User: The target is an acylphosphatase from Planctomycetota: MAKSPKNELRELHYKGHVQGVFFRATARNIASGLAVTGYVMNLPDGRVKLVAEGAPAELDLLERSIAQEKADSIQDVQRDTRPATGHYDTFEIRY

The starting design is an 85-residue minibinder: DEERRRYRRRKRRLLRLFRRMTEESLEELMERALPDQVEAARRFRRAVGDRGEFLESLADDIAESYPEERVEAIVEAARRLIRRQ

The predicted pose of the binder on its target:
Amino acid sequence: MAKSPKNELRELHYKGHVQGVFFRATARNIASGLAVTGYVMNLPDGRVKLVAEGAPAELDLLERSIAQEKADSIQDVQRDTRPATGHYDTFEIRY
Amino acid sequence: DEERRRYRRRKRRLLRLFRRMTEESLEELMERALPDQVEAARRFRRAVGDRGEFLESLADDIAESYPEERVEAIVEAARRLIRRQ
Repeated sequence: MAKSPKNELRELHYKGHVQGVFFRATARNIASGLAVTGYVMNLPDGRVKLVAEGAPAELDLLERSIAQEKADSIQDVQRDTRPATGHYDTFEIRY
Repeated sequence: DEERRRYRRRKRRLLRLFRRMTEESLEELMERALPDQVEAARRFRRAVGDRGEFLESLADDIAESYPEERVEAIVEAARRLIRRQ
């Protein structure tokens, strides 16, 4: 099976010293090794927003890997989870 | 819309300079002009492998995240290092 039958969409908001530290590029690189789609972007208020779709296990790996790589930058993470939409074909940086 | 155009101009300018730099000059640029971010950049360089992808990400991160005066300082530092090559 290529993907879990219960794909999810997760919207994550990262707070901390998360801009100017390769956060978005790191997230895209990690995502490129996983079966996830979506995007990551800087927000004007200093947070980083990440939207990802995929199987729960793939999304868990994405979140854990980002948290590990950016442990010193992240102070707080807000997560919202919903059913996958199927709207994303790749994982990209948005501006 | 004007903000996006300024970003794209800054990114192109940085990327053009970075492509002219040796690995030694680029490392020195990061140490001198990006001291708080140099370790993050080194980690990403190792992870990505491809030089072109790394340079694009570096230019992108600087252009998006830093104020204009800091971007100008980075450009000037890069130009100096290129002249020494």

Where do they meet?

Reply: The site includes the target's Gln19–Phe22 loop, the helix from Arg24 to Asn29, and Asn42, Glu69 and Tyr95. Binder helices 3 and 4 surround target Phe22, and binder Asp60 and Asp61 pair with target Arg24. All structures and binding changes here are predicted, not measured.

User: Where does S57R stand against the starting design, our first reference?

Reply: Behind it, by prediction. In helix 4, Ser57 only grazes target Phe22, Ala25 and Arg28. Arginine rests against Ala25 but brings positive charge near Arg28, probably causing repulsion.

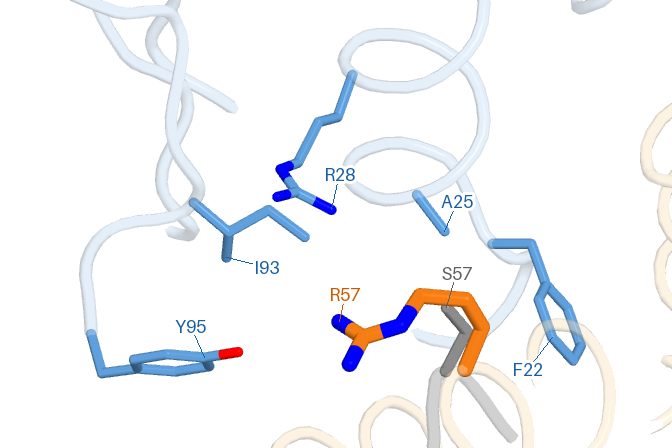
S57R near target Phe22, Ala25 and Arg28, with the old side chain gray, the new one orange and target residues blue. Each close-up shows one of several predicted models, with close polar atoms joined by dashes; a bond that most other predictions lack is treated as absent in the text.

User: I'm worried L58M might wreck binding. Should I be?

Reply: No, it should enhance it. Both side chains contact target Phe22, but with methionine, binder Phe54 and Ser57 join in while Asp61 loses its packing there. A flexible chain may let helix 4 fit the ring better. This becomes the reference.

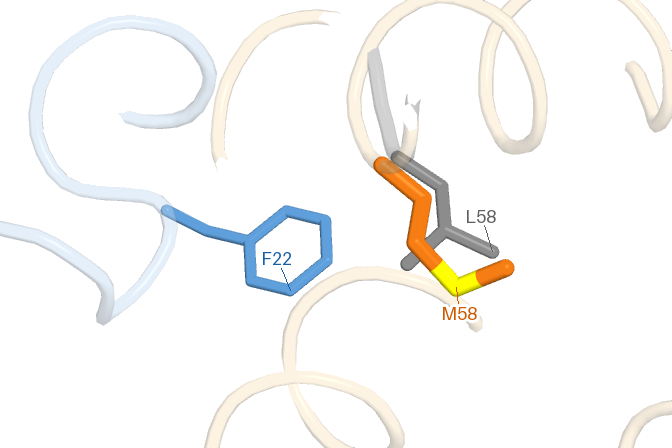
L58M beside target Phe22.

User: Weaker or stronger with R4K+A41F+F44H?

Reply: Far weaker, in the model. In helix 3, Phe41 hardly reaches target Phe22, which alanine sat against, and His44 loses target Thr26. Lys4 drops a faint contact with target Tyr95, and binder Arg43 loses its salt bridge to Glu69. Crowding at 41 is plausible but not isolated.

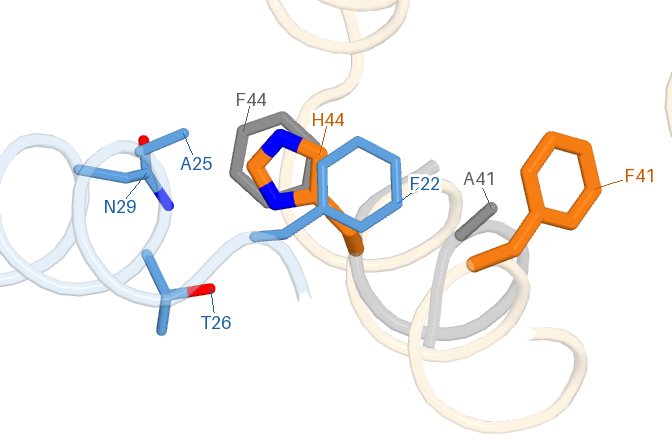
F44H and A41F with target Phe22, Ala25, Thr26 and Asn29.

User: After R4Q+A41M, does binding go down?

Reply: Yes, predicted binding falls. Gln4 makes no lasting contact. Met41 still meets target Phe22, but binder Ser57 leaves that ring and Arg43 loses its hydrogen bond to target Glu69. Again, 41 may have little spare room.

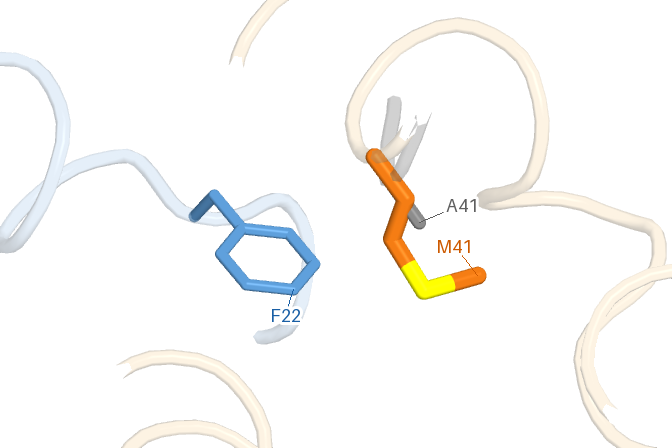
A41M beside target Phe22.

User: Would you call D61H a stronger or weaker binder?

Reply: A much weaker one, computationally. Asp61 in helix 4 touches target Gly20, hydrogen-bonds to the Val21 and Phe22 backbone, and forms a salt bridge with Arg24. With histidine, the binder cannot be placed reliably. A carboxylate likely suits both the loop's amides and the arginine.

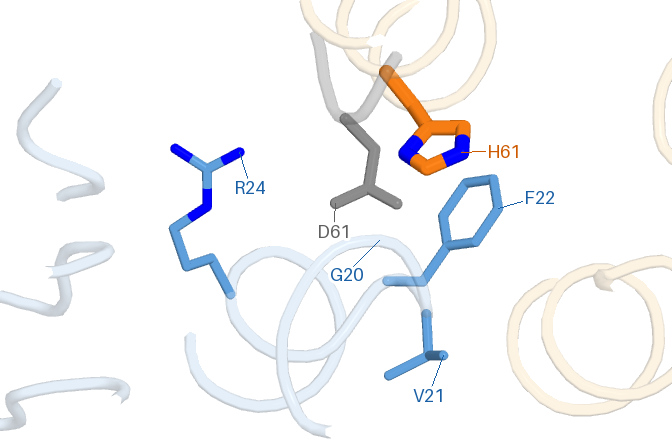
D61H with target Gly20, Val21, Phe22 and Arg24.

User: Where does R4F stand against the reference?

Reply: About level, as modelled. Arg4 in helix 1 only brushes target Tyr95, and phenylalanine finds no stable partner, so little seems at stake here.

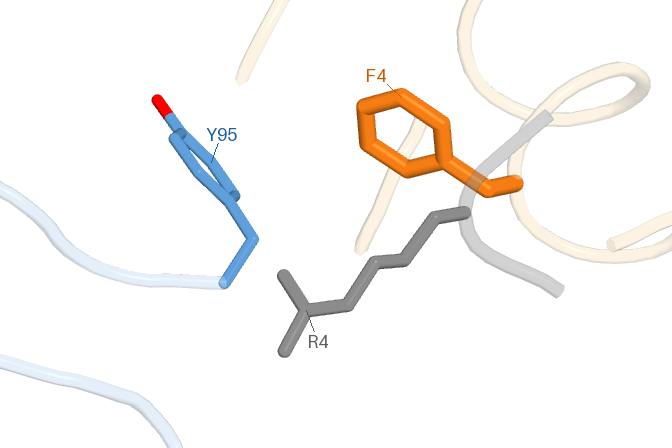
R4F near target Tyr95.

User: Should I worry about A47M?

Reply: No, binding is expected to improve. Ala47 in helix 3 scarcely reaches target Asn29, whereas methionine lies against Thr26, Asn29 and Glu69, apparently filling unused space. The reference now includes Met47.

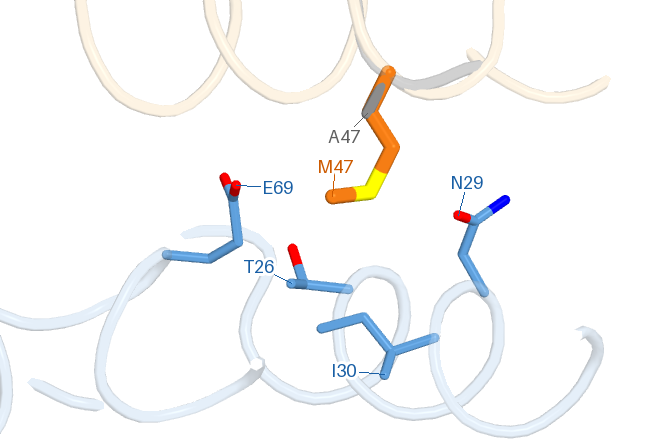
A47M with target Thr26, Asn29, Ile30 and Glu69.

User: Weaker or stronger with D60F+Y66N?

Reply: Predicted to be far weaker. Phe60 touches target Arg24, Ile93 and Tyr95 but gives up aspartate's salt bridge to Arg24 and hydrogen bond to Tyr95. Asn66 loses a light contact with target Gly20. The binder shifts, and its Asp61 and Ser65 each lose a hydrogen bond to the target loop. Losing the acid is the likelier cause.

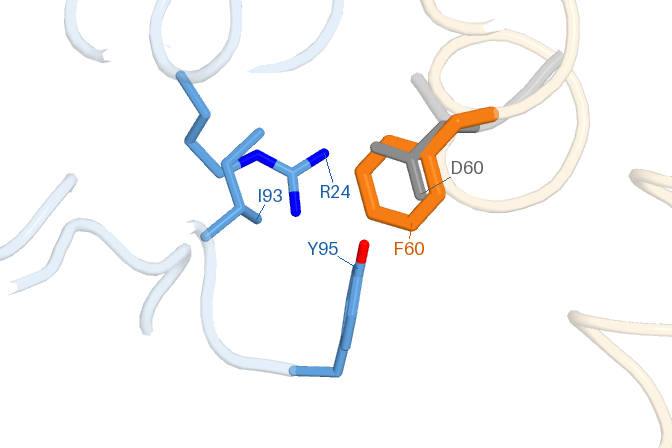
D60F with target Arg24, Ile93 and Tyr95.

User: Does binding drop after M58Y?

Reply: Yes, the model has it dropping. Tyrosine contacts target Phe22 just as methionine does, so the contacts leave this unexplained. A rigid ring may fit less easily.

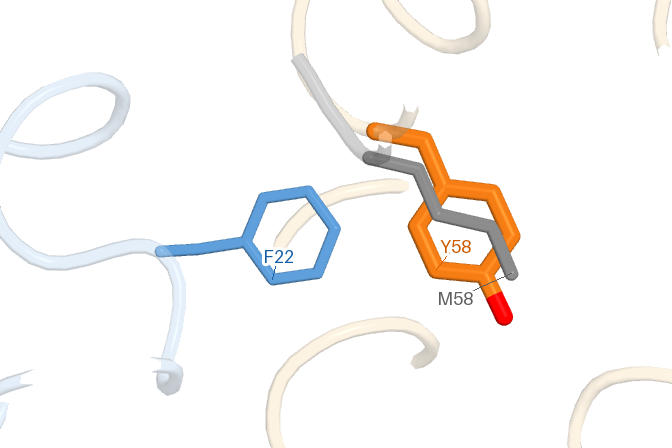
M58Y beside target Phe22.

User: Would E64D+Y66M+A77E make a stronger or weaker binder?

Reply: Neither; the prediction is comparable. Asp64 in helix 4 keeps the salt bridge to target Arg24, adding contact with Tyr95 and a hydrogen bond to Asn42. Met66 and Glu77 have no steady target partner, and binder Ser65 loses its hydrogen bond to Gly20. Gains and losses may cancel.

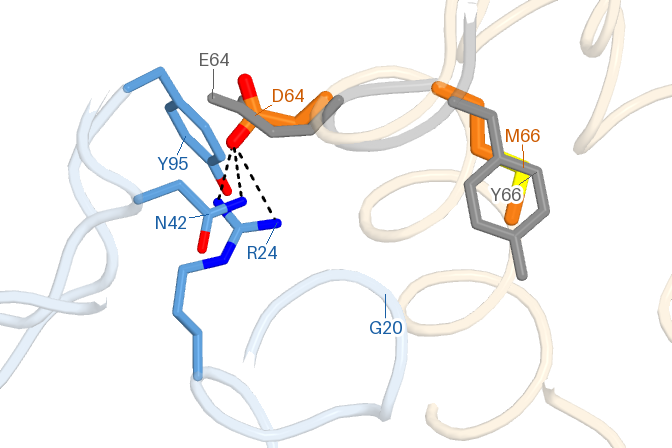
E64D and Y66M with target Gly20, Arg24, Asn42 and Tyr95.

User: Where does Q37M+E64D+Y66F stand?

Reply: Ahead of the reference, by prediction. Asp64 makes the same additional contacts. In the binder's loops, Met37 settles against target Gly20 and Phe22, and Phe66 against Gly20, where their predecessors only skimmed. Nonpolar chains may cover this loop better, though no single mutation can be credited. All three carry forward.

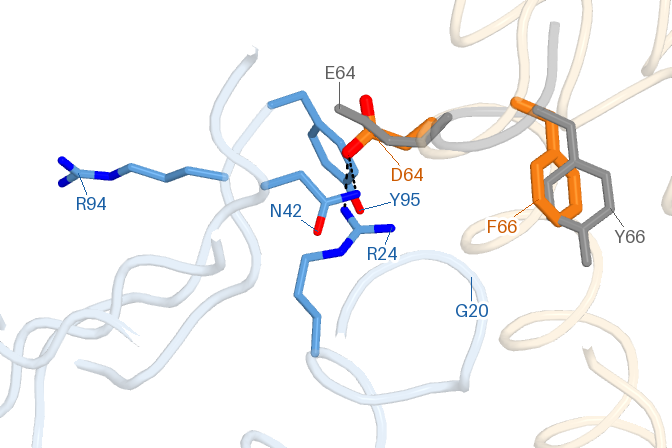
E64D and Y66F with target Gly20, Arg24, Asn42 and Tyr95.

User: Could Y7F+M58Y+S65N wreck binding?

Reply: No, it seems to leave predicted binding alone. Phe7 still touches target Tyr95, without the hydrogen bond. Asn65 keeps target Gln19 and Asn42 but trades its Gly20 hydrogen bond for packing. Binder Met47 gains target Ile30, while Phe66 loses Gly20. Tyr58, still against Phe22, is unfavorable alone, so something may offset it. The reference stays.

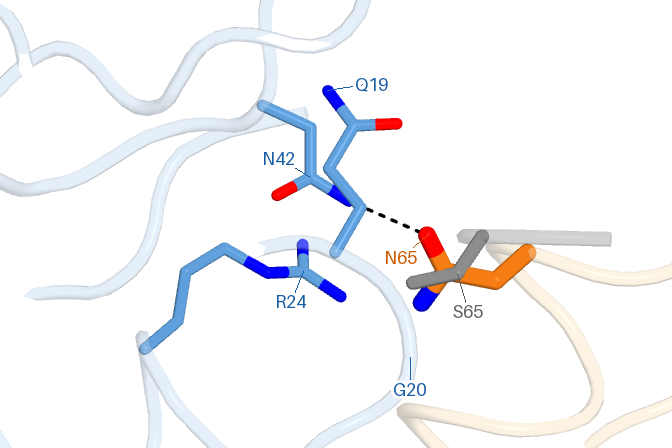
S65N with target Gln19, Gly20, Arg24 and Asn42.

User: Weaker or stronger with Y7K+F44Y?

Reply: Stronger, as computed. Lys7 gives up tyrosine's packing and hydrogen bond with target Tyr95, which binder Arg4 now touches. Tyr44 keeps phenylalanine's contacts with target Phe22, Ala25 and Thr26, and binder Glu56 gains a salt bridge to Arg28. That bridge may help, but the mutations' shares are unknown. Both enter the reference.

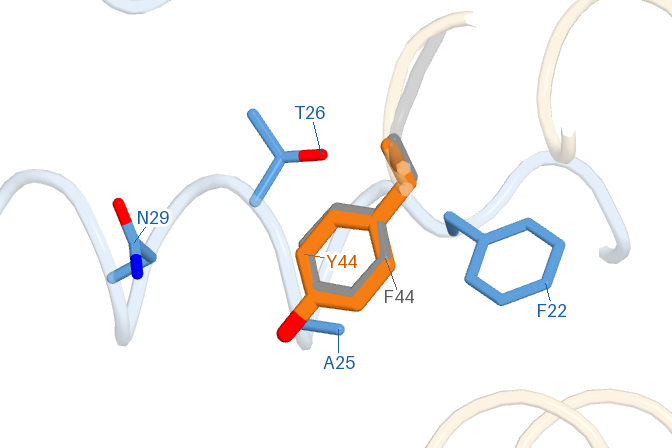
F44Y with target Phe22, Ala25, Thr26 and Asn29.

User: Does binding go down after E53W+F66Y?

Reply: Yes, it is expected to. In helix 4, Trp53 merely swaps a glancing contact with target Asn29 for one with Arg28. Tyr66 loosens phenylalanine's hold on target Gly20. Either that or removing an acid near Arg28 could contribute.

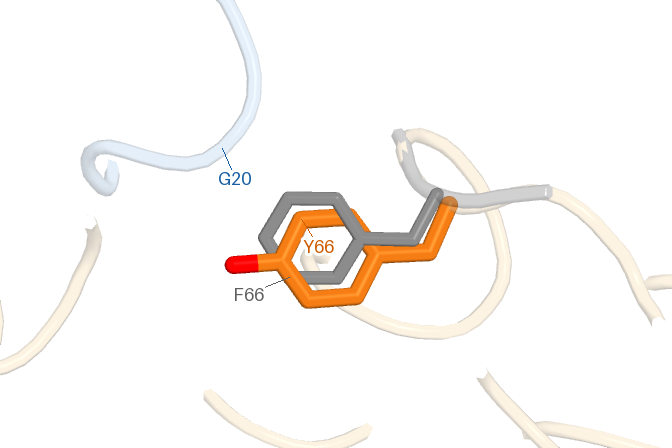
F66Y beside target Gly20.

User: Would you call Y44H stronger or weaker?

Reply: Neither, in the model. Histidine keeps target Phe22 and Ala25 and loses Thr26, so a smaller ring appears sufficient here. That points suspicion toward Phe41 in the earlier triple mutant, although the background differs. Tyr44 stays.

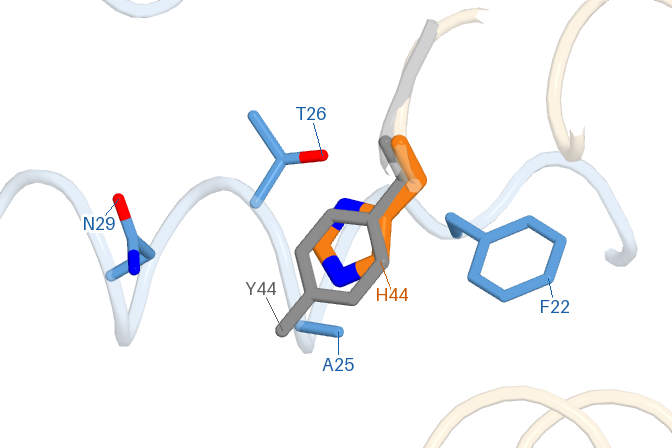
Y44H with target Phe22, Ala25, Thr26 and Asn29.

User: Where does R43L+D60T stand?

Reply: Far behind the reference, by prediction. Leu43 loses arginine's salt bridge and backbone hydrogen bond to target Glu69, and Thr60 loses target Arg24 and Tyr95. The binder's Glu56 also parts from Arg28, and its Asp64 from Asn42. Two charged anchors vanish together, so neither takes sole blame.

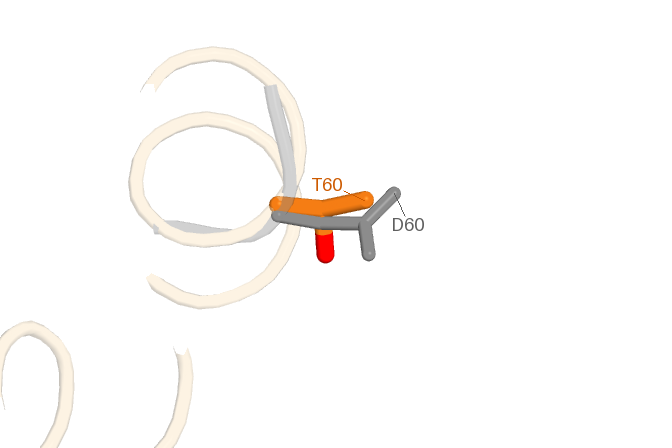
D60T, with the old binder overlaid on the new pose and no target residue near enough to draw.

User: Which design is best overall, and what does this target want?

Reply: The best combines Y7K+Q37M+F44Y+A47M+L58M+E64D+Y66F. It has a confidently modelled interface and is predicted to bind far better than the start: DEERRRKRRRKRRLLRLFRRMTEESLEELMERALPDMVEAARRYRRMVGDRGEFLESMADDIADSFPEERVEAIVEAARRLIRRQ

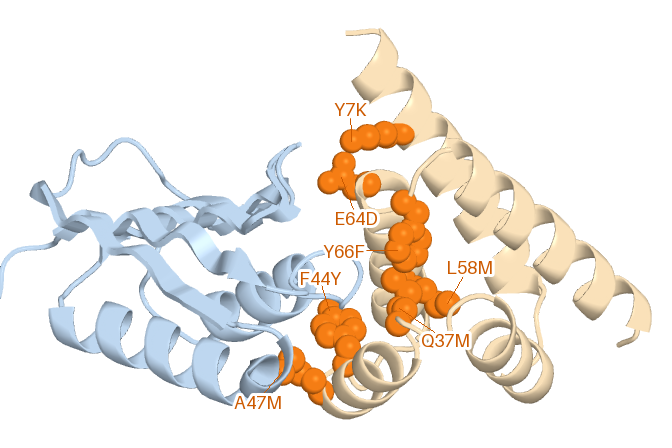
The final complex, with the target pale blue, the binder pale orange and side chains differing from the start as orange spheres.

The predictions favor a close, largely nonpolar fit around target Gly20 and Phe22: methionine at binder positions 37 and 58, small Ala41, a ring at 44 and Phe66. Met47 extends that cover to target Thr26 and Asn29.

They also favor complementary charges. Binder Asp61, the best-supported anchor, grips the target's loop backbone and Arg24, flanked by Asp60 and an acid at 64. Binder Glu56 pairs with target Arg28, and binder Arg43 with target Glu69.

Avoid positive charge at 57 and tyrosine alone at 58. Mutants that enlarge Ala41 or remove the charge at 43 or 60 also fare poorly, though those changes appear only in combinations.